# Designing a minibinder against acyl dehydratase

The target is an acyl dehydratase from Alphaproteobacteria.

Target sequence: MLSFKDFPVGRRFEFPSRTVTAKEIIAFAREFDPQPMHVDEAAGTASILGGLAASGWHTSAMMMRMLCDSYINKTAAEGSPGVSAMQWKRPVLAGDTLSGHCTVTEARLSRSRPEIGIVRFVAQVINQHGETVALCDYANMIRTEAPEAAAHAHG

Starting binder sequence: GVEELKKELERLKDEAIAVFEENKGKLSDENRAALASQIKDLVKQADAVLAGNEWEGDPDETTLSIYKALFKASIVEVLRLA

Here is the predicted structure of the unmutated complex.
Amino acid sequence: MLSFKDFPVGRRFEFPSRTVTAKEIIAFAREFDPQPMHVDEAAGTASILGGLAASGWHTSAMMMRMLCDSYINKTAAEGSPGVSAMQWKRPVLAGDTLSGHCTVTEARLSRSRPEIGIVRFVAQVINQHGETVALCDYANMIRTEAPEAAAHAHG
Amino acid sequence: GVEELKKELERLKDEAIAVFEENKGKLSDENRAALASQIKDLVKQADAVLAGNEWEGDPDETTLSIYKALFKASIVEVLRLA
Repeated sequence: MLSFKDFPVGRRFEFPSRTVTAKEIIAFAREFDPQPMHVDEAAGTASILGGLAASGWHTSAMMMRMLCDSYINKTAAEGSPGVSAMQWKRPVLAGDTLSGHCTVTEARLSRSRPEIGIVRFVAQVINQHGETVALCDYANMIRTEAPEAAAHAHG
Repeated sequence: GVEELKKELERLKDEAIAVFEENKGKLSDENRAALASQIKDLVKQADAVLAGNEWEGDPDETTLSIYKALFKASIVEVLRLA
């Protein structure tokens, strides 16, 4: 279990790659962002996005899963105080393969809660052409010591 | 402004390259290869940002500040691992 000391400035976590399917783009959009270019291939192709495109919020959700898989679920994390910026730089189209990484840009102990460090990151989501599709500047609250219960997770 | 942030980003880019080149002999082979690749990619991305893109034209201050933070982080990492 990673803790605050494992997050020095400059440390990177690589995201596993994933291919984005039309089916999942439409499923997400039907529930959360049913604009025509996100639910209908012909509408997407006619739009300035140039194809059936994932909602920006879907791209953000895929990024969140990449964060979970790369470091968060291996970390004594206590959630996030917020996202400073979420930028959608390029469309994510059906068939794209996404990858990327995040980088620690700042790490400091909480003044009011000495058991918690605040770690700031930039996440970069990258397509199969090496182009950045999303940038996110965010923070995690991370415990200074891994929980003893996590080390003794027998009950 | 934007023009000041662009100049600062160029300076940080040049500094990250210089710090890496100055310290690469102190890095393990694994760390040297990884940092070289990471800085090369970051330089390419920053140059593309400075040139503009099809969605925004000129870069906004938030994008410039993010890339500045990435170069600062790379400088810290090189020095820590050296």

Nothing here has been tested at the bench: all structures and effects on binding are a model's predictions.

## L70R/A73V

The first mutant changes neighboring positions in the binder's helix 3. L70 rests against the target's strand residues T103 and V122, while A73 lies just within reach of target V9, G10 and T103 through T105.

Computed binding goes down sharply, and the starting design remains the current lead. The model cannot place the mutant reliably, so its contacts are unknown. Arginine may bring a charge into a sheltered, partly nonpolar spot, and valine may crowd a gap suited to alanine. Either or both could be responsible.

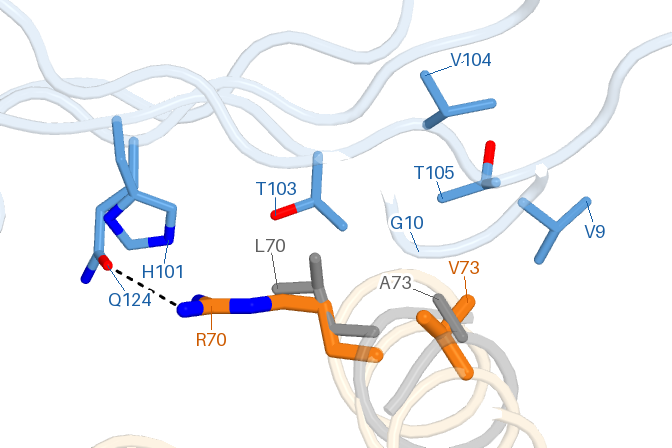
L70R/A73V near target V9, G10, T103 and T105, with old side chains in gray, new ones in orange and target residues in blue. These views use one predicted model apiece and draw its polar contacts as dashes; the text follows the consensus of the predictions, so the two can differ.

## W55V

In a binder loop, W55 lies against target I48, L49, R90 and P91. This mutation replaces its large ring with a small branched side chain.

The mutant is about as likely to bind, by the model, and is not kept. V55 makes no lasting contact, and the salt bridges from binder E54 to target R90 and binder E56 to target K89 also disappear. Extensive as they look, these loop contacts seem to contribute little.

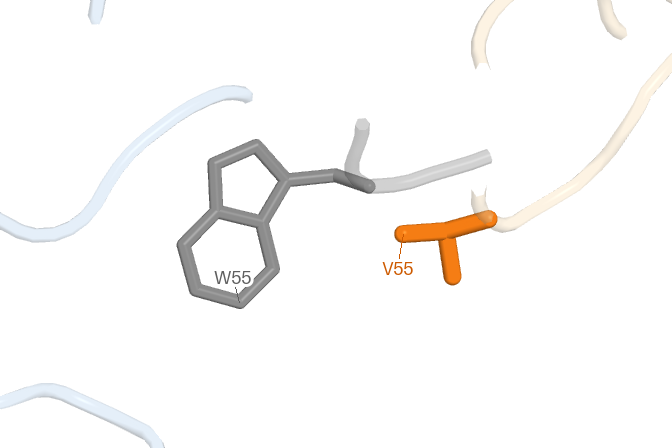
W55V, with the old binder overlaid on the new pose and no target residue near enough to draw.

## L81A

L81, near the end of the binder's helix 3, has no persistent contact with the target.

Shortening it leaves computed binding essentially level, and the current lead stands. A81 is also out of contact. Binder R80 gains a hydrogen bond to the backbone of target V9, with no evident benefit.

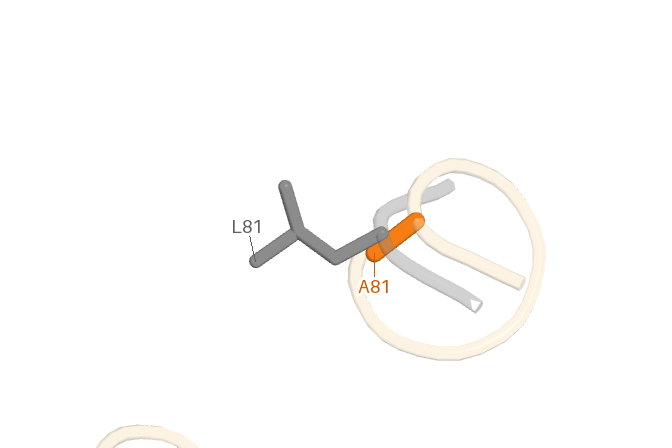
L81A, with no target residue close enough to appear.

## Q45W/A69G

Q45 in the binder's helix 2 hydrogen-bonds to target Q124, and A69 in helix 3 sits against target T105.

The pair brings neither a predicted gain nor a loss and is set aside. W45 spreads over target H101, Q124 and I126 and hydrogen-bonds to the backbone of G130. G69 only grazes target T105, while binder T63 settles against target K89. The tryptophan's added surface might offset the cost of glycine in a helix, or both mutations might be neutral.

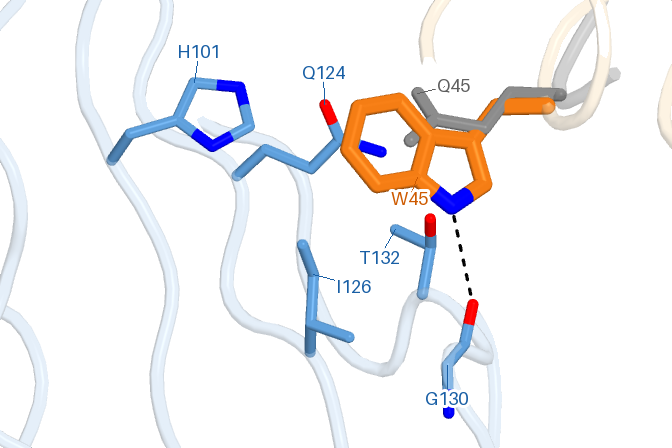
Q45W beside target H101, Q124, I126, G130 and T132.

## Q45E/L70M

Here the binder's Q45, partner of target Q124, becomes acidic. L70, which covers target T103 and V122, becomes a more flexible methionine.

The modelled interface deteriorates, so neither mutation is retained. E45 preserves the bond to Q124, but M70 reaches only V122. Binder I66 loses target D137, and the loop gives up its contacts with target R90 through E54 and I48 through W55. Leucine's branched shape may fit this strand surface better, although the new charge at 45 could also be at fault.

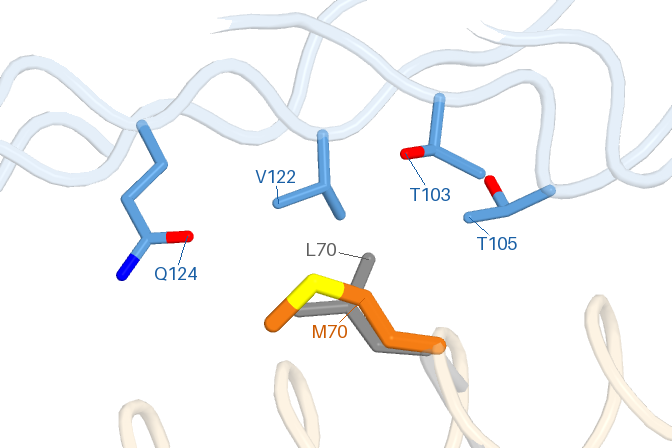
L70M among target T103, T105, V122 and Q124.

## R80T

R80, toward the end of the binder's helix 3, leans on P8 in a target loop.

Threonine is expected to make little difference, and the current lead is unchanged. T80 no longer holds a contact, and binder E54 and W55 both let go of target R90. The contact with P8 appears dispensable.

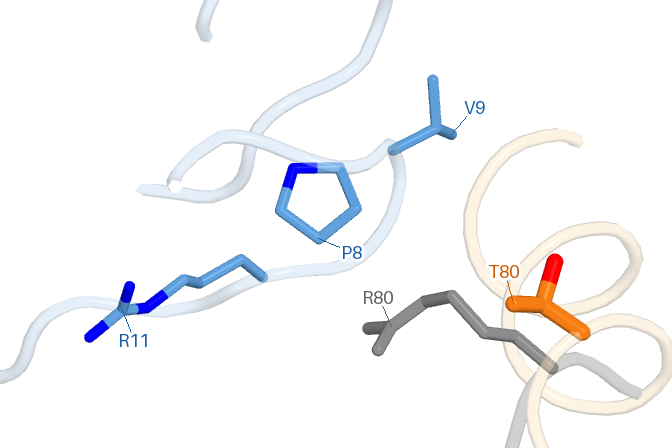
R80T near target P8, V9 and R11.

## Q38Y

In the binder's helix 2, Q38 lies alongside the target's strand residue R12. The mutation substitutes an aromatic ring for its amide.

The result is a predicted gain, and this mutant becomes the current lead. Y38 also lies against R12, which now forms a salt bridge with binder E77. Binder R80 hydrogen-bonds to the backbone of target V9. Aromatic rings pair well with arginine, and this one may hold R12 where the glutamate can reach it. The gain comes even though binder E54 loses its bridge to target R90 and W55 leaves target I48 and L49.

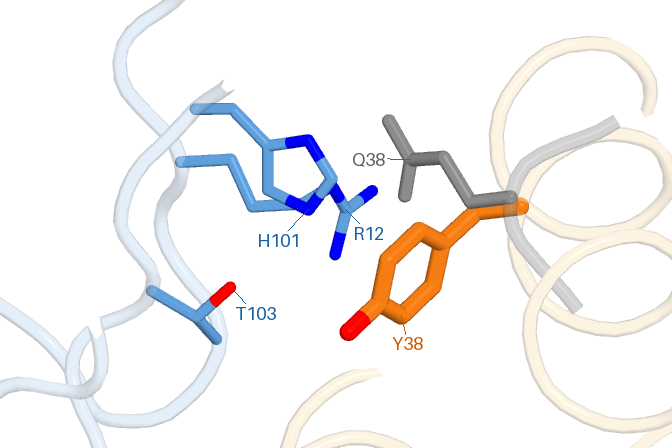
Q38Y with target R12, H101 and T103.

## Y38S/R80K

Both binder side chains shrink in this mutant. Y38 flanks target R12, and R80 touches target P8 while bonding to the backbone of V9.

By the model, the mutant is far less likely to bind, and the Q38Y design stays in place. S38 hydrogen-bonds to R12 but offers little surface, and K80 merely brushes P8. Binder W55 returns to target I48 and L49 without rescuing the result. Since R80T was tolerated earlier, the missing ring is the likelier cause, but this pair does not isolate it.

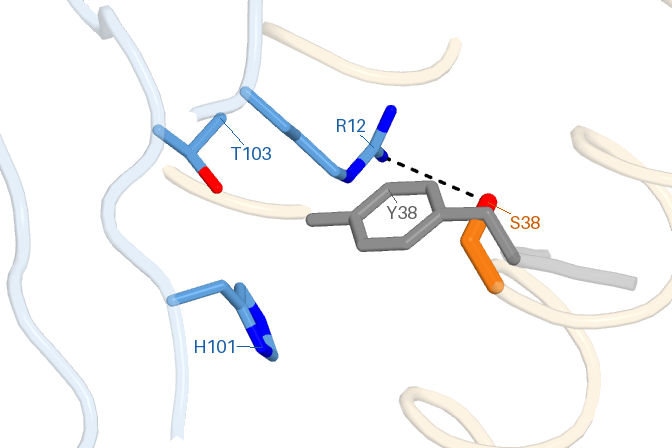
Y38S next to target R12, H101 and T103.

## E77I

E77 in the binder's helix 3 lies over target G10 and forms the salt bridge with R12. Isoleucine is similar in size but nonpolar.

A large predicted loss follows, and the current lead keeps its glutamate. I77 still covers G10 but cannot pair with the arginine, which probably explains much of the drop. Binder W55 again recovers target I48 and L49, to no apparent advantage.

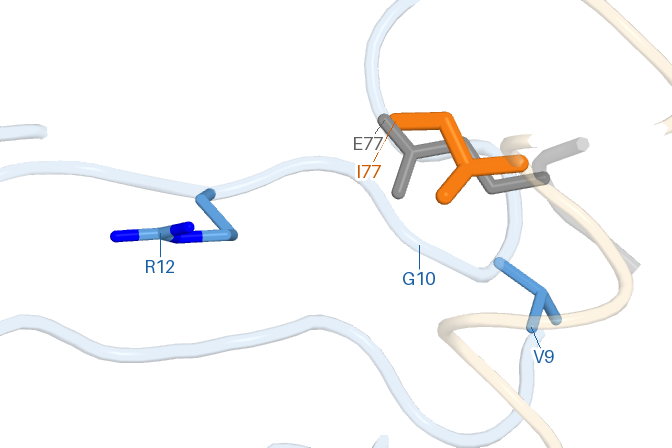
E77I beside target V9, G10 and R12.

## A34M/R80N

A34 in the binder's helix 2 makes no regular contact with the target. R80 engages target P8 and the backbone of V9.

Computed binding hardly moves, and the pair is not adopted. M34 just reaches target R12, and N80 only skims V9. Unless the methionine hides a loss, this is further evidence that position 80 does not need arginine.

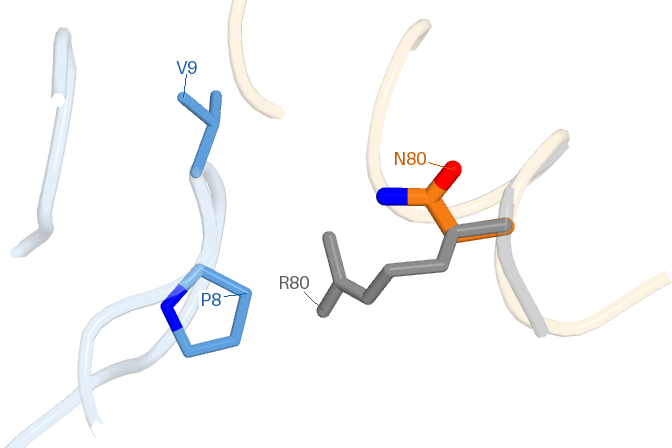
R80N near target P8 and V9.

## E54F/W55G

These mutations move the binder loop's aromatic side chain back by one position. In the current lead, E54 has no stable partner and W55 rests only on target P91.

The modelled interface improves, making this the current lead, with Y38 carried along. F54 nestles against target K89, T132 and L135, while G55 lightly touches K89 and R90. Binder D60 gains a salt bridge to K89. The phenyl ring plausibly suits the leucine and the nonpolar stem of the lysine, and glycine may let the loop bend to present it. Neither mutation is tested alone, so the credit belongs to the pair.

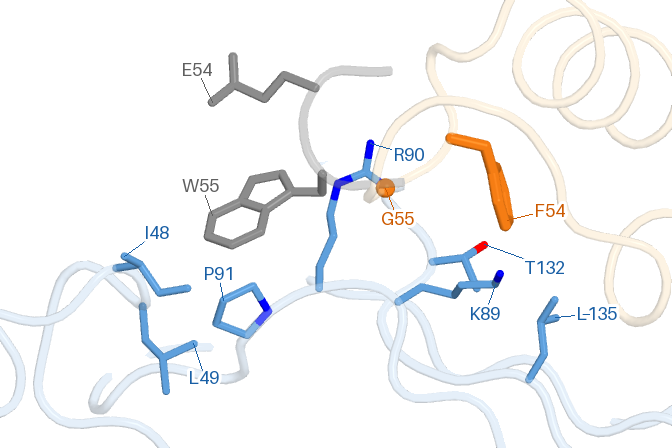
E54F/W55G with target I48, L49, K89, R90, P91, T132 and L135.

## N53K

N53, just before the phenylalanine in the binder's loop, has only a glancing contact with target R90.

Lysine is expected neither to help nor to hurt, and it is not kept. K53 finds no lasting partner, so the original contact probably mattered little.

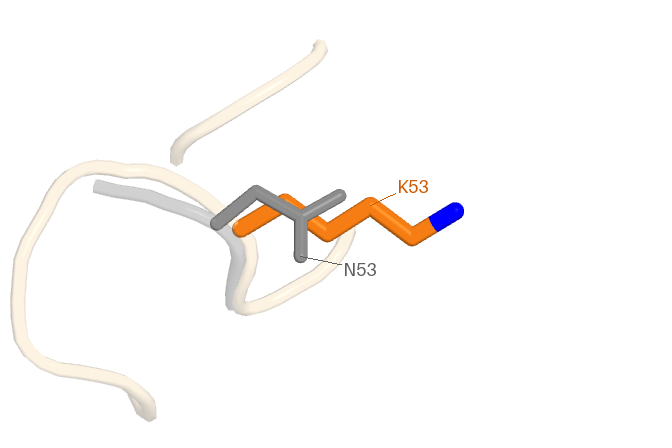
N53K, with no target residue within drawing range.

## D14N

D14 sits in the binder's helix 1 and does not engage the target.

Removing its charge leaves the modelled interface much as it was, and the current lead holds. N14 is equally uninvolved, as expected for a position outside the binding face.

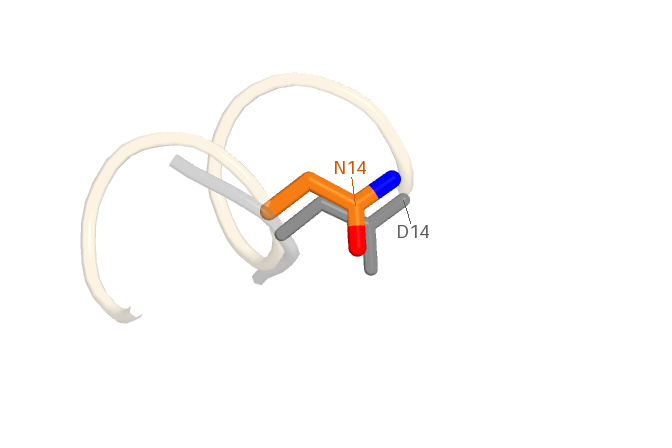
D14N, with no target residue near enough to show.

## E77N

Binder E77, which covers target G10 and pairs with R12, now becomes a shorter, neutral polar residue.

Computed binding goes down, and the mutation is dropped. N77 stays on G10 and hydrogen-bonds to its backbone, and binder Y38 gains a bond to target T103. However, the R12 salt bridge is gone, as are the links from binder D60 to target K89 and binder R80 to target V9. New hydrogen bonds apparently do not make up for the charge pair.

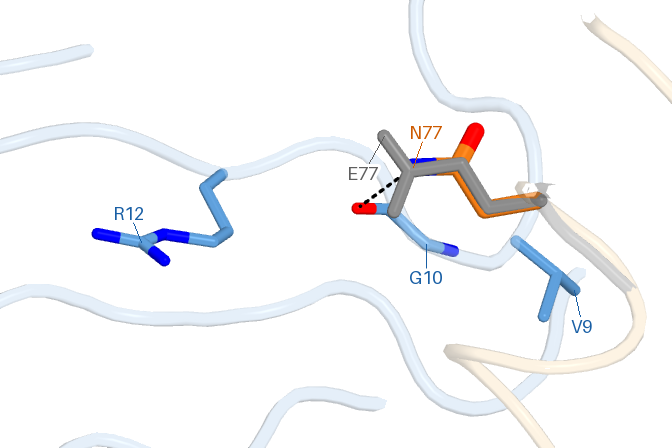
E77N alongside target V9, G10 and R12.

## Q45E/E77Y

This mutant adds an acid at binder Q45, the partner of target Q124, and removes the one at E77, which meets target G10 and R12.

The combination is expected to hurt, so the current lead is retained. E45 keeps the Q124 bond, and Y77 lies over target G10 and R11 without bridging to R12. Binder Y38 bonds to target T103, while R80 loses target V9. The missing salt bridge fits the other results at 77, though Q45E may share the blame.

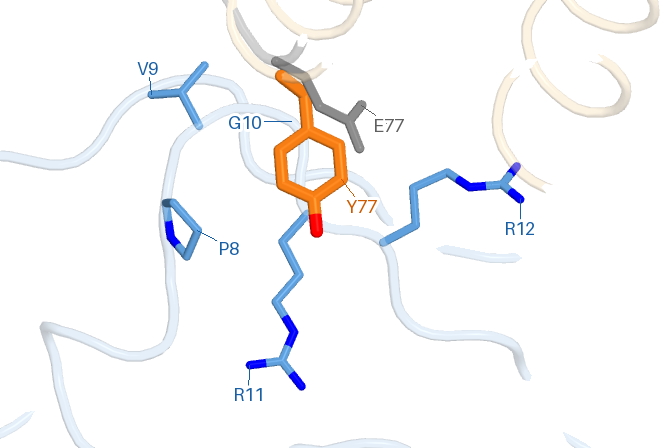
E77Y with target P8, V9, G10, R11 and R12.

## E56N

In the current lead, the binder's loop residue E56 only grazes target K89.

The model sees no real change in the likelihood of binding, and E56 stays. N56 makes faint contact with target W88 and K89. With binder D60 already pairing with that lysine, an acid at 56 may be redundant.

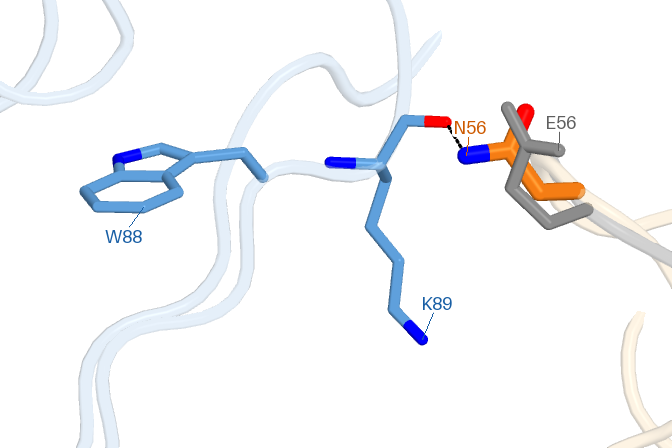
E56N near target W88 and K89.

## L35N

L35 in the binder's helix 2, about a turn from Y38, sits at the fringe of target R12.

Asparagine brings a predicted loss and is not carried forward. N35 touches R12 just as lightly, so its own contact does not explain the result. Binder Y38 picks up target H101 and T103, while the bridge from binder E77 to target R12 and the bond from binder R80 to target V9 are lost. Leucine may support the helix packing that keeps this region aligned.

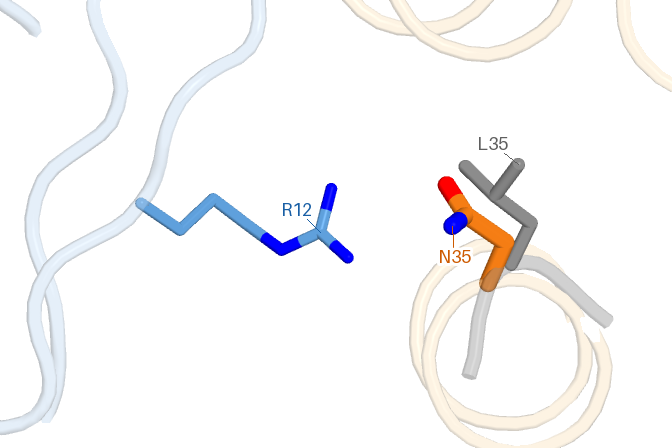
L35N beside target R12.

## E56N/I75R

The loop mutation at binder E56, which lies at the edge of target K89, is now combined with a change in helix 3. There, I75 has no sustained target contact.

Computed binding stays about the same, and the current lead is kept. Neither N56 nor R75 engages the target consistently, and both positions appear tolerant.

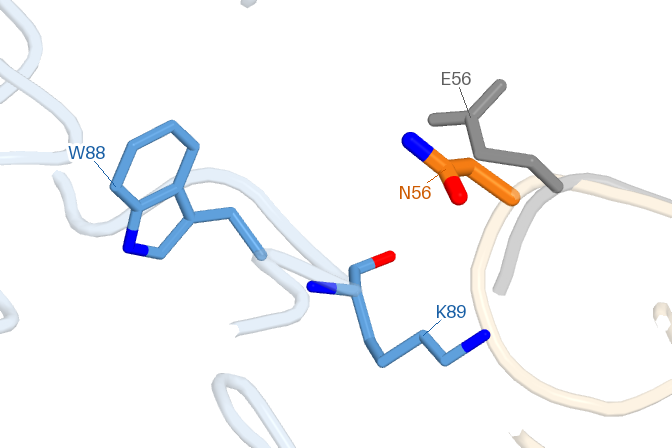
E56N with target W88 and K89.

## The final design

The best design carries Q38Y/E54F/W55G. By the model, it is far more likely to bind than the starting design, and its interface is predicted with confidence.

Final binder sequence: GVEELKKELERLKDEAIAVFEENKGKLSDENRAALASYIKDLVKQADAVLAGNFGEGDPDETTLSIYKALFKASIVEVLRLA

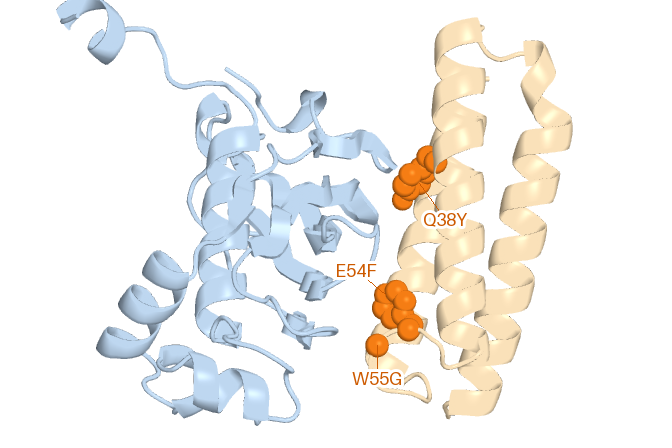
The final complex, with the target in pale blue, the binder in pale orange and the side chains that differ from the start as orange spheres.

## What the predictions favor

Around target R12, the predictions favor an aromatic ring at binder position 38 and glutamate at 77, with leucine retained at 35. Every mutant that replaces E77 is less likely to bind, by the model, even when it gains other contacts.

Across the target's strands, the modelled interface rests on helix 3. Binder I66 meets target V122, L135 and D137, A69 meets T105, and L70 meets T103 and V122. Both mutants that alter L70 bring predicted losses, though each has a second mutation, so leucine there and alanine at 73 are the cautious choices. Binder Q45 and Y67 hydrogen-bond to target Q124, D60 and T63 engage Q87 and K89, and V76 rests on V9. Of these, only position 45 is varied, and it accepts tryptophan alongside A69G.

In the binder's loop, the favored arrangement is phenylalanine at 54 followed by glycine, placing the ring against target K89, T132 and L135. Restoring W55's contacts with target I48 and L49 shows no predicted benefit, and the substitutions tried at binder positions 14, 53, 56, 75 and 81 change little, as does R80T. The predictions argue most against removing the acid that pairs with target R12, and they caution against shrinking the ring beside it or adding charge and bulk at binder positions 70 and 73.